The target is a bacterial YbbR-like domain-containing protein, of which the sequence here may represent a single domain.

Target sequence: MRVQTNDPDQPVTQIFVTANVLADIEVTPSLLRFGKDLSFAQVTVKSYVDAPVELREIRTDPHLKATVSAQAIPAHGEVVVSAELIKEKIPEFVKGHVGGLVEITTNLESMPTIHIPIWAQKP

The binder is a nanobody (VHH) of 124 residues.

Starting sequence: QVQLVESGGGSVQAGGSLRLSCAASGSTSSLEVMAWFRQAPGKGREGVAVIQEGPTYADAVKGRFTISQDNAKNTLYLQMNSLKPEDTAMYYCAAATFLWLGELDRLKYVAQYWGQGTQVTVSS

Structure prediction before any mutation:
């Protein structure tokens, strides 16, 4: 099985994931992107589950803060995850782009943690 | 777009050595981090080693494995010495266009490119 992360500047066009299961949770766009001089980004998290999905703990890397628009995703509904880049927490040796992760724990057995990548251009 | 292709896997007796290679092609100049992961049957994929400005290793492989790069050939290597049966796994190459400041194991959730894997089997 081969899985390739979608690059916003180079979308995946020819990947076949033969072990792909139906996704219960979809993150759109697939990552939180902080462009030059931007410290705020957000994604929509949609559920395809027939029951509410409880959102429990939010964990982030030190250079990130994150919030959710509600504490549960309604059945077949969506929430917004918002993130702020804390630039003073990015070490000075970082000259280009830095990655990171926003993680949200859930009550969903198929996805106990939602992992939302971030991509940030350092000013 | 970057393609990663691993090679060098195989079967070896405990105590032996193998060298894995990962050939990168495409827009490779944008890569800032490359890494090796592994997945044993019935287990999750775990970080083995990552290289960006310098190498970082999982505790289980420190002193036995060495990650290195040949920038002229766009090739990542993993030299595996003193192999143990618990090193048996499918080994994957991974890469991204950003520096990673977090724990090695969590890089698997943000890595942008993955190879197909190469099997390493260590018999006792």
């Amino acid at each position: 099985m081969r899985v390739q992360t979608n690059d916003p500047d180079q979308p995946v066009t020819q990947i076949f994931v033969t072990a792909n299961v139906l996704a219960d949770i979809e993150v759109t766009p697939s990552l939180l992107r902080f462009g030059k001089d931007l410290s705020f980004a957000q994604v929509t998290v949609k559920s395809y589950v027939d029951a509410p999905v409880e959102l429990r703990e939010i964990r982030t890397d030190p250079h990130l803060k994150a919030t959710v628009s509600a504490q549960a995703i309604p059945a077949h509904g969506e929430v917004v995850v918002s993130a702020e880049l804390i630039k003073e927490k990015i070490p000075e040796f970082v000259k280009g782009h830095v990655g990171g992760l926003v993680e949200i724990t859930t009550n969903l057995e198929s996805m106990p943690t939602i992992h939302i990548p971030i991509w940030a251009q350092k000013p | 777009q970057v393609q990663l292709v691993e090679s060098g896997g195989g079967s070896v007796q405990a105590g032996g050595s193998l060298r894995l290679s990962c050939a990168a092609s495409g827009s490779t100049s944008s890569l800032e981090v490359m890494a090796w992961f592994r997945q044993a049957p019935g287990k999750g994929r775990e970080g083995v080693a990552v290289i960006q400005e310098g190498p970082t290793y999982a505790d289980a492989v420190k002193g036995r494995f060495t990650i290195s790069q040949d920038n002229a050939k766009n090739t990542l290597y993993l030299q595996m010495n003193s192999l143990k049966p618990e090193d048996t796994a499918m080994y994957y190459c991974a890469a991204a266009t950003f520096l990673w400041l977090g724990e090695l194991d969590r890089l698997k959730y943000v890595a942008q490119y993955w190879g197909q894997g190469t099997q390493v089997t260590v018999s006792s």

The site on the target combines strand residues V98, G99, G100, L101, H115, P117 and W119 with loop residues D61, P62, H63, I90, P91, F93, V94 and H97. The starting nanobody engages this surface through CDR3, with its L99 making backbone-to-backbone hydrogen bonds to target H97 and G99. Residues are numbered sequentially along each chain, not by an antibody scheme.

Every structure and every effect on binding described here is computed rather than measured. Each trial mutates the incumbent, meaning the best design so far, and is compared with it.

## Trial 1: T97→D

T97→D, in CDR3, is expected to enhance affinity. The threonine only grazes target H97 and W119, whereas the aspartate hydrogen-bonds to W119 and to the backbone of H97. A carboxylate is a good acceptor for NH groups, which probably explains the gain. Elsewhere, binder L99 picks up target F93, and binder R106 no longer lies near the like-charged target R59. The mutant becomes the incumbent.

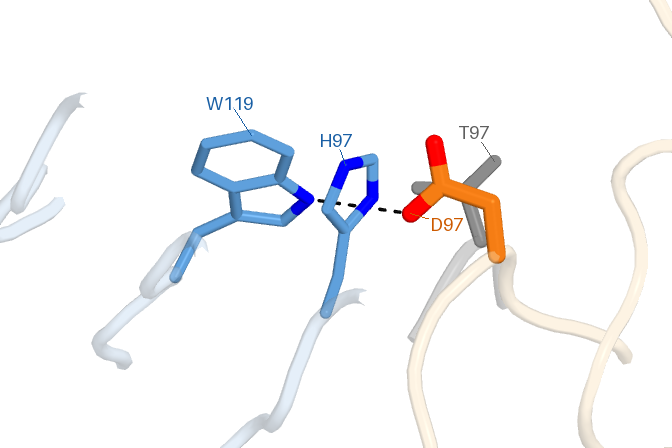
T97→D beside target H97 and W119, with the old side chain in gray, the new one in orange and target residues in blue. Here and below, any dashes link polar atoms that lie close in one sampled model; some don't hold up in repeat predictions, and the text doesn't count them.

## Trial 2: E53→K

With E53→K, in CDR2, predicted binding is essentially unchanged. Glutamate and lysine both rest against target F93. Since reversing the charge makes little difference, the contact likely relies on the aliphatic stem they share. E53 stays.

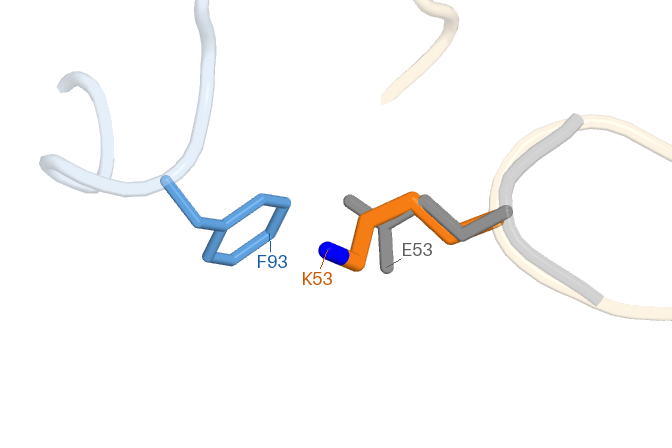
E53→K near target F93, with the old binder superposed on the new pose.

## Trial 3: R106→L

R106→L, in CDR3, comes out level with the incumbent in the prediction. The arginine forms salt bridges with target D61 and E103 and lies against target L101; leucine keeps only the nonpolar contact. The ion pairs appear to add little overall, as is common where water competes for charged groups. The mutation is not retained.

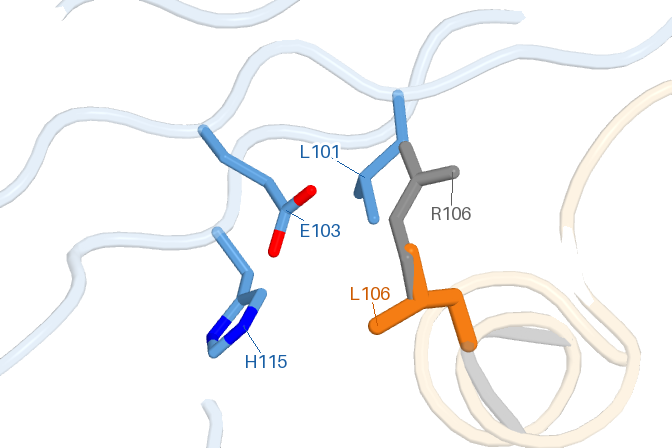
R106→L with target L101, E103 and H115, the old binder overlaid on the new pose.

## Trial 4: E53→I

The calculation is indifferent to E53→I. Isoleucine meets target F93 as glutamate does and finds no new partner. A nonpolar side chain might seem better suited to an aromatic ring, but this contact may be too peripheral to reward it. The incumbent stands.

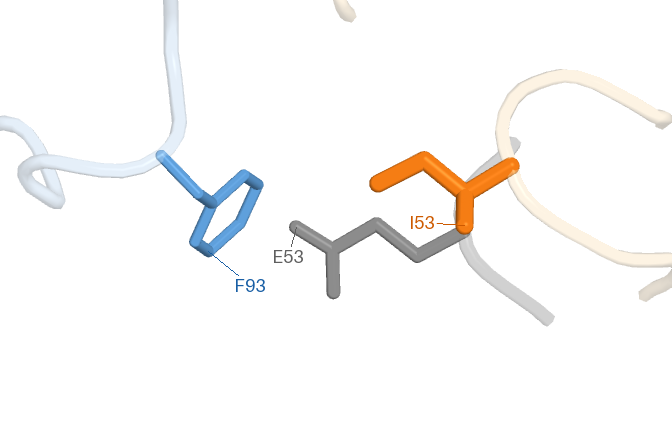
E53→I next to target F93.

## Trial 5: L101→E

L101→E, in CDR3, is computed to be about neutral. The leucine sits against target P91 and V98, while glutamate keeps P91 and trades V98 for F93. Binder D97 now packs against target H97, but binder L99 loses target V94 and its backbone hydrogen bonds to target H97 and G99. The contacts do not explain why these losses cost so little. Leucine is kept.

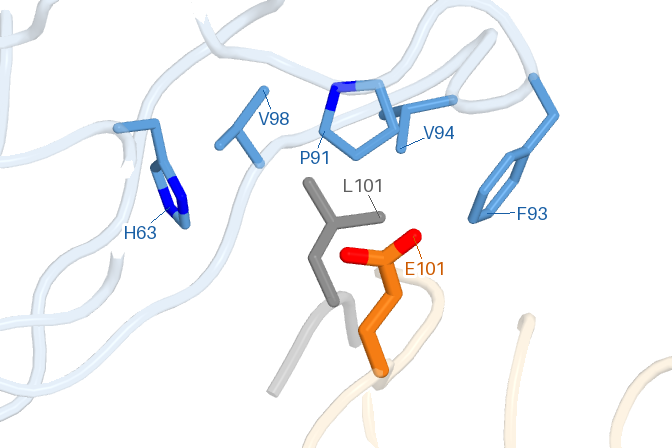
L101→E among target H63, P91, F93, V94 and V98.

## Trial 6: Y109→R

Predicted binding is much weaker with Y109→R, in CDR3. The tyrosine lies against target L101 and H115 and hydrogen-bonds to the latter. Arginine preserves these contacts and also reaches target P8, while binder L99 lets go of target F93. The contacts alone hardly account for so large a drop, but a flat, neutral ring may cover the leucine and histidine better than a flexible, charged chain. Y109 remains.

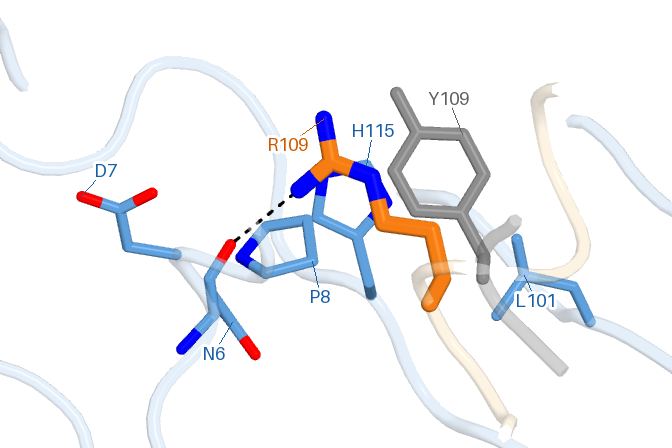
Y109→R with target N6, D7, P8, L101 and H115.

## Trial 7: V110→A

V110→A, in CDR3, comes out ahead in the prediction. Valine presses against target L101 and P117, whereas alanine makes only glancing contact with target G100 and P117. Binder W100 gains target L101, and binder F98 loses target W119. Removing the branched side chain may let the loop settle more comfortably on the strands, although the contacts give no clear cause. The incumbent now carries T97→D + V110→A.

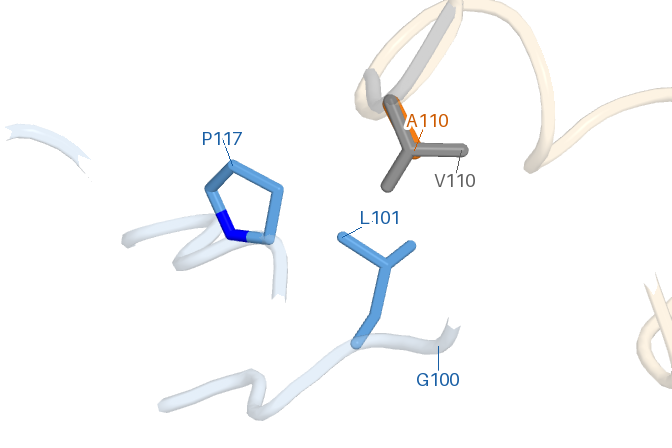
V110→A facing target G100, L101 and P117.

## Trial 8: R106→G

R106→G is favored by the calculation. Glycine gives up the salt bridges to target D61 and E103 and scarcely reaches target L101. Binder F98 regains target W119 and binder L101 adds target I90, while binder L99 loses target F93 and binder W100 loses target L101.

Leucine at this position was neutral on an earlier incumbent, so removing the charge is probably not enough. The benefit more plausibly comes from shedding bulk, or from glycine's backbone freedom, which could let CDR3 reseat. The new incumbent is T97→D + V110→A + R106→G.

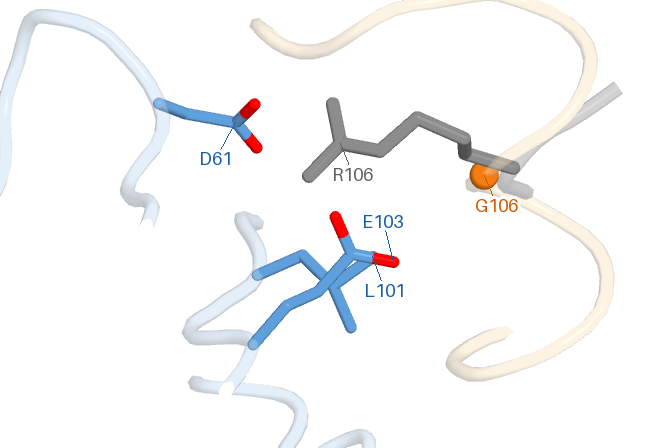
R106→G opposite target D61, L101 and E103.

## Trial 9: E53→Q

E53→Q has no appreciable effect on predicted affinity. The amide rests on target F93 as the acid does, and binder L99 recovers its own contact with F93. Acidic, basic, nonpolar and neutral polar side chains have performed alike here, suggesting little chemical selectivity. Glutamate is left in place.

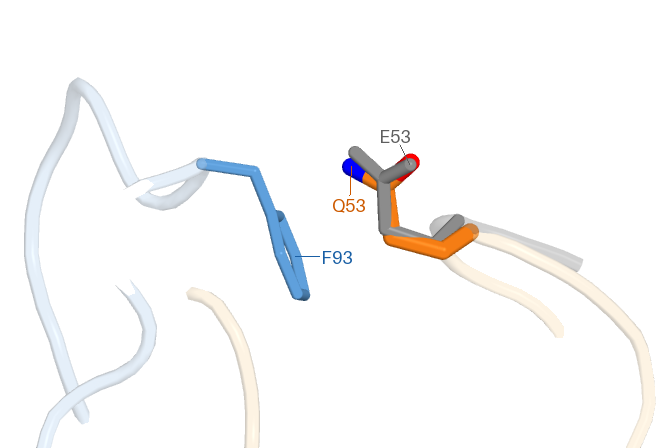
E53→Q alongside target F93.

## Trial 10: L101→Y

L101→Y is computed to be unfavorable. In the incumbent, the leucine nestles among target H63, I90, P91 and V98. Tyrosine loses all of these and contacts target V94 instead. The rigid ring seems too large for this mostly nonpolar recess, unlike the slimmer glutamate tolerated earlier. The mutation is discarded.

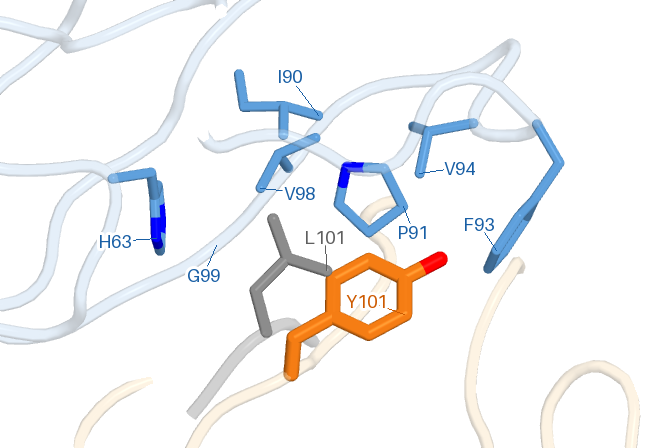
L101→Y with target H63, I90, P91, F93, V94, V98 and G99.

## Trial 11: D97→Y

D97→Y falls behind in the prediction. The aspartate's hydrogen bond to target W119 disappears, and tyrosine merely brushes target H97. Neither tyrosine nor the original threonine makes that bond, which supports the inference that a short, well-placed acceptor is what suits this position. D97 is retained.

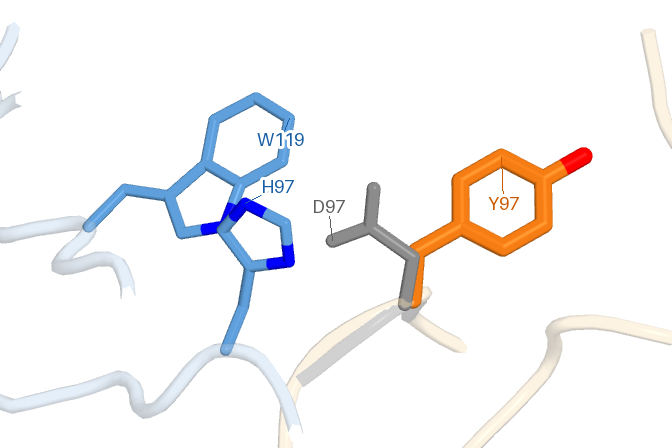
D97→Y near target H97 and W119.

## Trial 12: F98→Y

F98→Y, in CDR3, is strongly disfavored by the calculation. Both rings lie against target H97, V98, G99 and W119, so the contacts do not reveal the cause. The side chains differ only by a hydroxyl, which may crowd a snug site or become buried without a hydrogen-bonding partner. Phenylalanine stays.

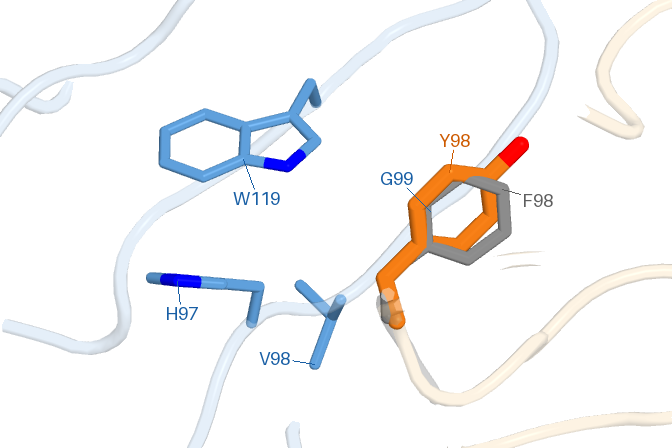
F98→Y against target H97, V98, G99 and W119.

## Trial 13: L101→A

L101→A is expected to reduce affinity sharply. Of the leucine's partners, target H63, I90, P91 and V98, alanine reaches only P91. Binder D97 regains its hydrogen bond to the backbone of target H97, and binder L99 contacts target F93, but these do not compensate. A methyl group probably leaves the recess empty. Together with the glutamate and tyrosine results, this points to a need for a flexible side chain of intermediate size. The incumbent is unchanged.

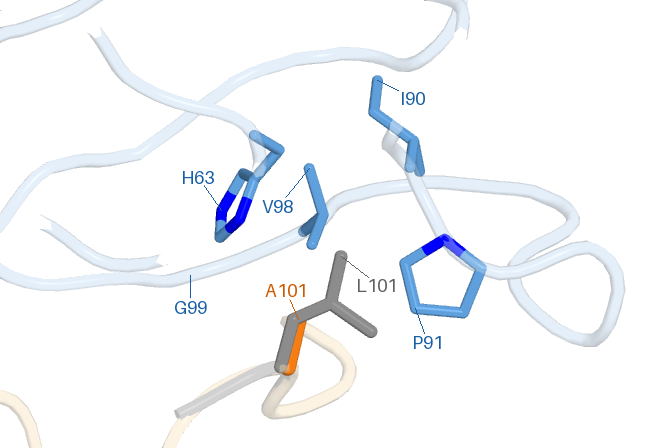
L101→A amid target H63, I90, P91, V98 and G99.

## Trial 14: F98→N

F98→N comes out far behind in the prediction. Asparagine still contacts target H97, V98, G99 and W119, and binder W100 gains target L101. The small amide presumably covers less of this surface and, like the tyrosine hydroxyl, brings a polar group where it is poorly accommodated. It is not carried forward.

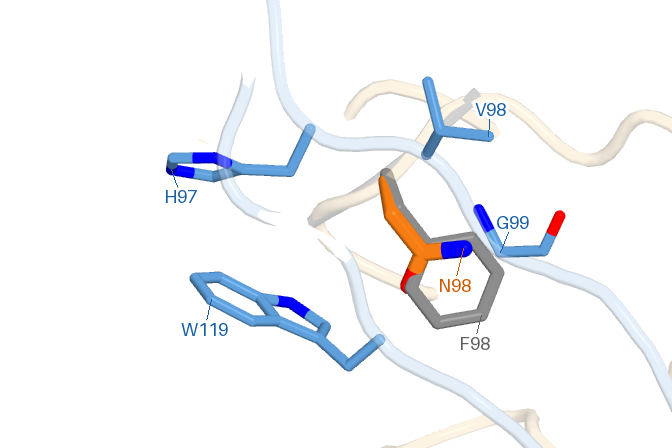
F98→N with target H97, V98, G99 and W119.

## Trial 15: F98→V

For F98→V, predicted binding is weaker, though less severely than with tyrosine or asparagine. Valine keeps the same partners, target H97, V98, G99 and W119, and binder W100 again gains target L101. The milder loss fits a site that prefers a wholly nonpolar side chain and is better filled by a phenyl ring. F98 is kept.

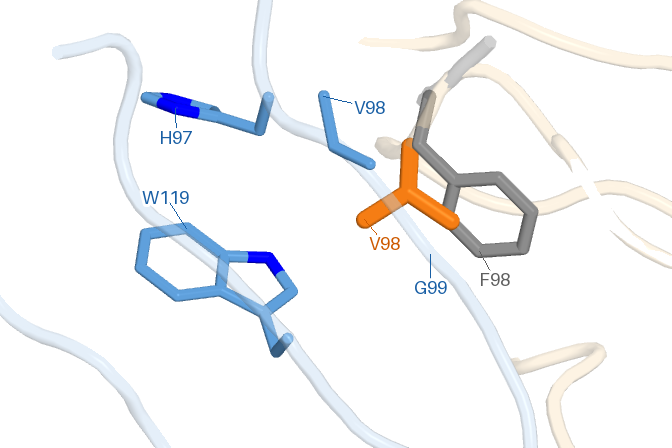
F98→V beside target H97, V98, G99 and W119.

## Final design and site preferences

The best design is T97→D + V110→A + R106→G. Its predicted binding is much stronger than that of the starting nanobody, and its interface is modelled with confidence.

Final sequence: QVQLVESGGGSVQAGGSLRLSCAASGSTSSLEVMAWFRQAPGKGREGVAVIQEGPTYADAVKGRFTISQDNAKNTLYLQMNSLKPEDTAMYYCAAADFLWLGELDGLKYAAQYWGQGTQVTVSS

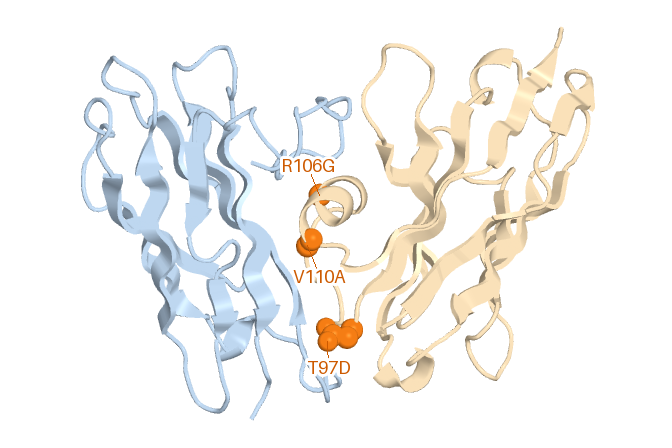
The whole final complex, with the target in pale blue, the binder in pale orange and side chains that differ from the start as orange spheres.

The predictions favor an interface carried by CDR3. Binder position 98 is best served by phenylalanine against target H97, V98, G99 and W119, and position 101 by a medium-sized side chain, such as leucine, among target H63, I90, P91 and V98. Tyrosine at binder 109 covers target L101 and H115, and aspartate at binder 97 supplies a hydrogen bond to target W119. Binder L99 pairs its backbone with the target and binder W100 lies over target G99 and G100, though neither was varied.

Small residues are favored at binder 106 and 110, even at the expense of salt bridges or direct packing, while binder 53 accepts every substitution tried. The calculations argue against polar or smaller side chains at binder 98, alanine or a bulky ring at 101, arginine at 109 and tyrosine at 97.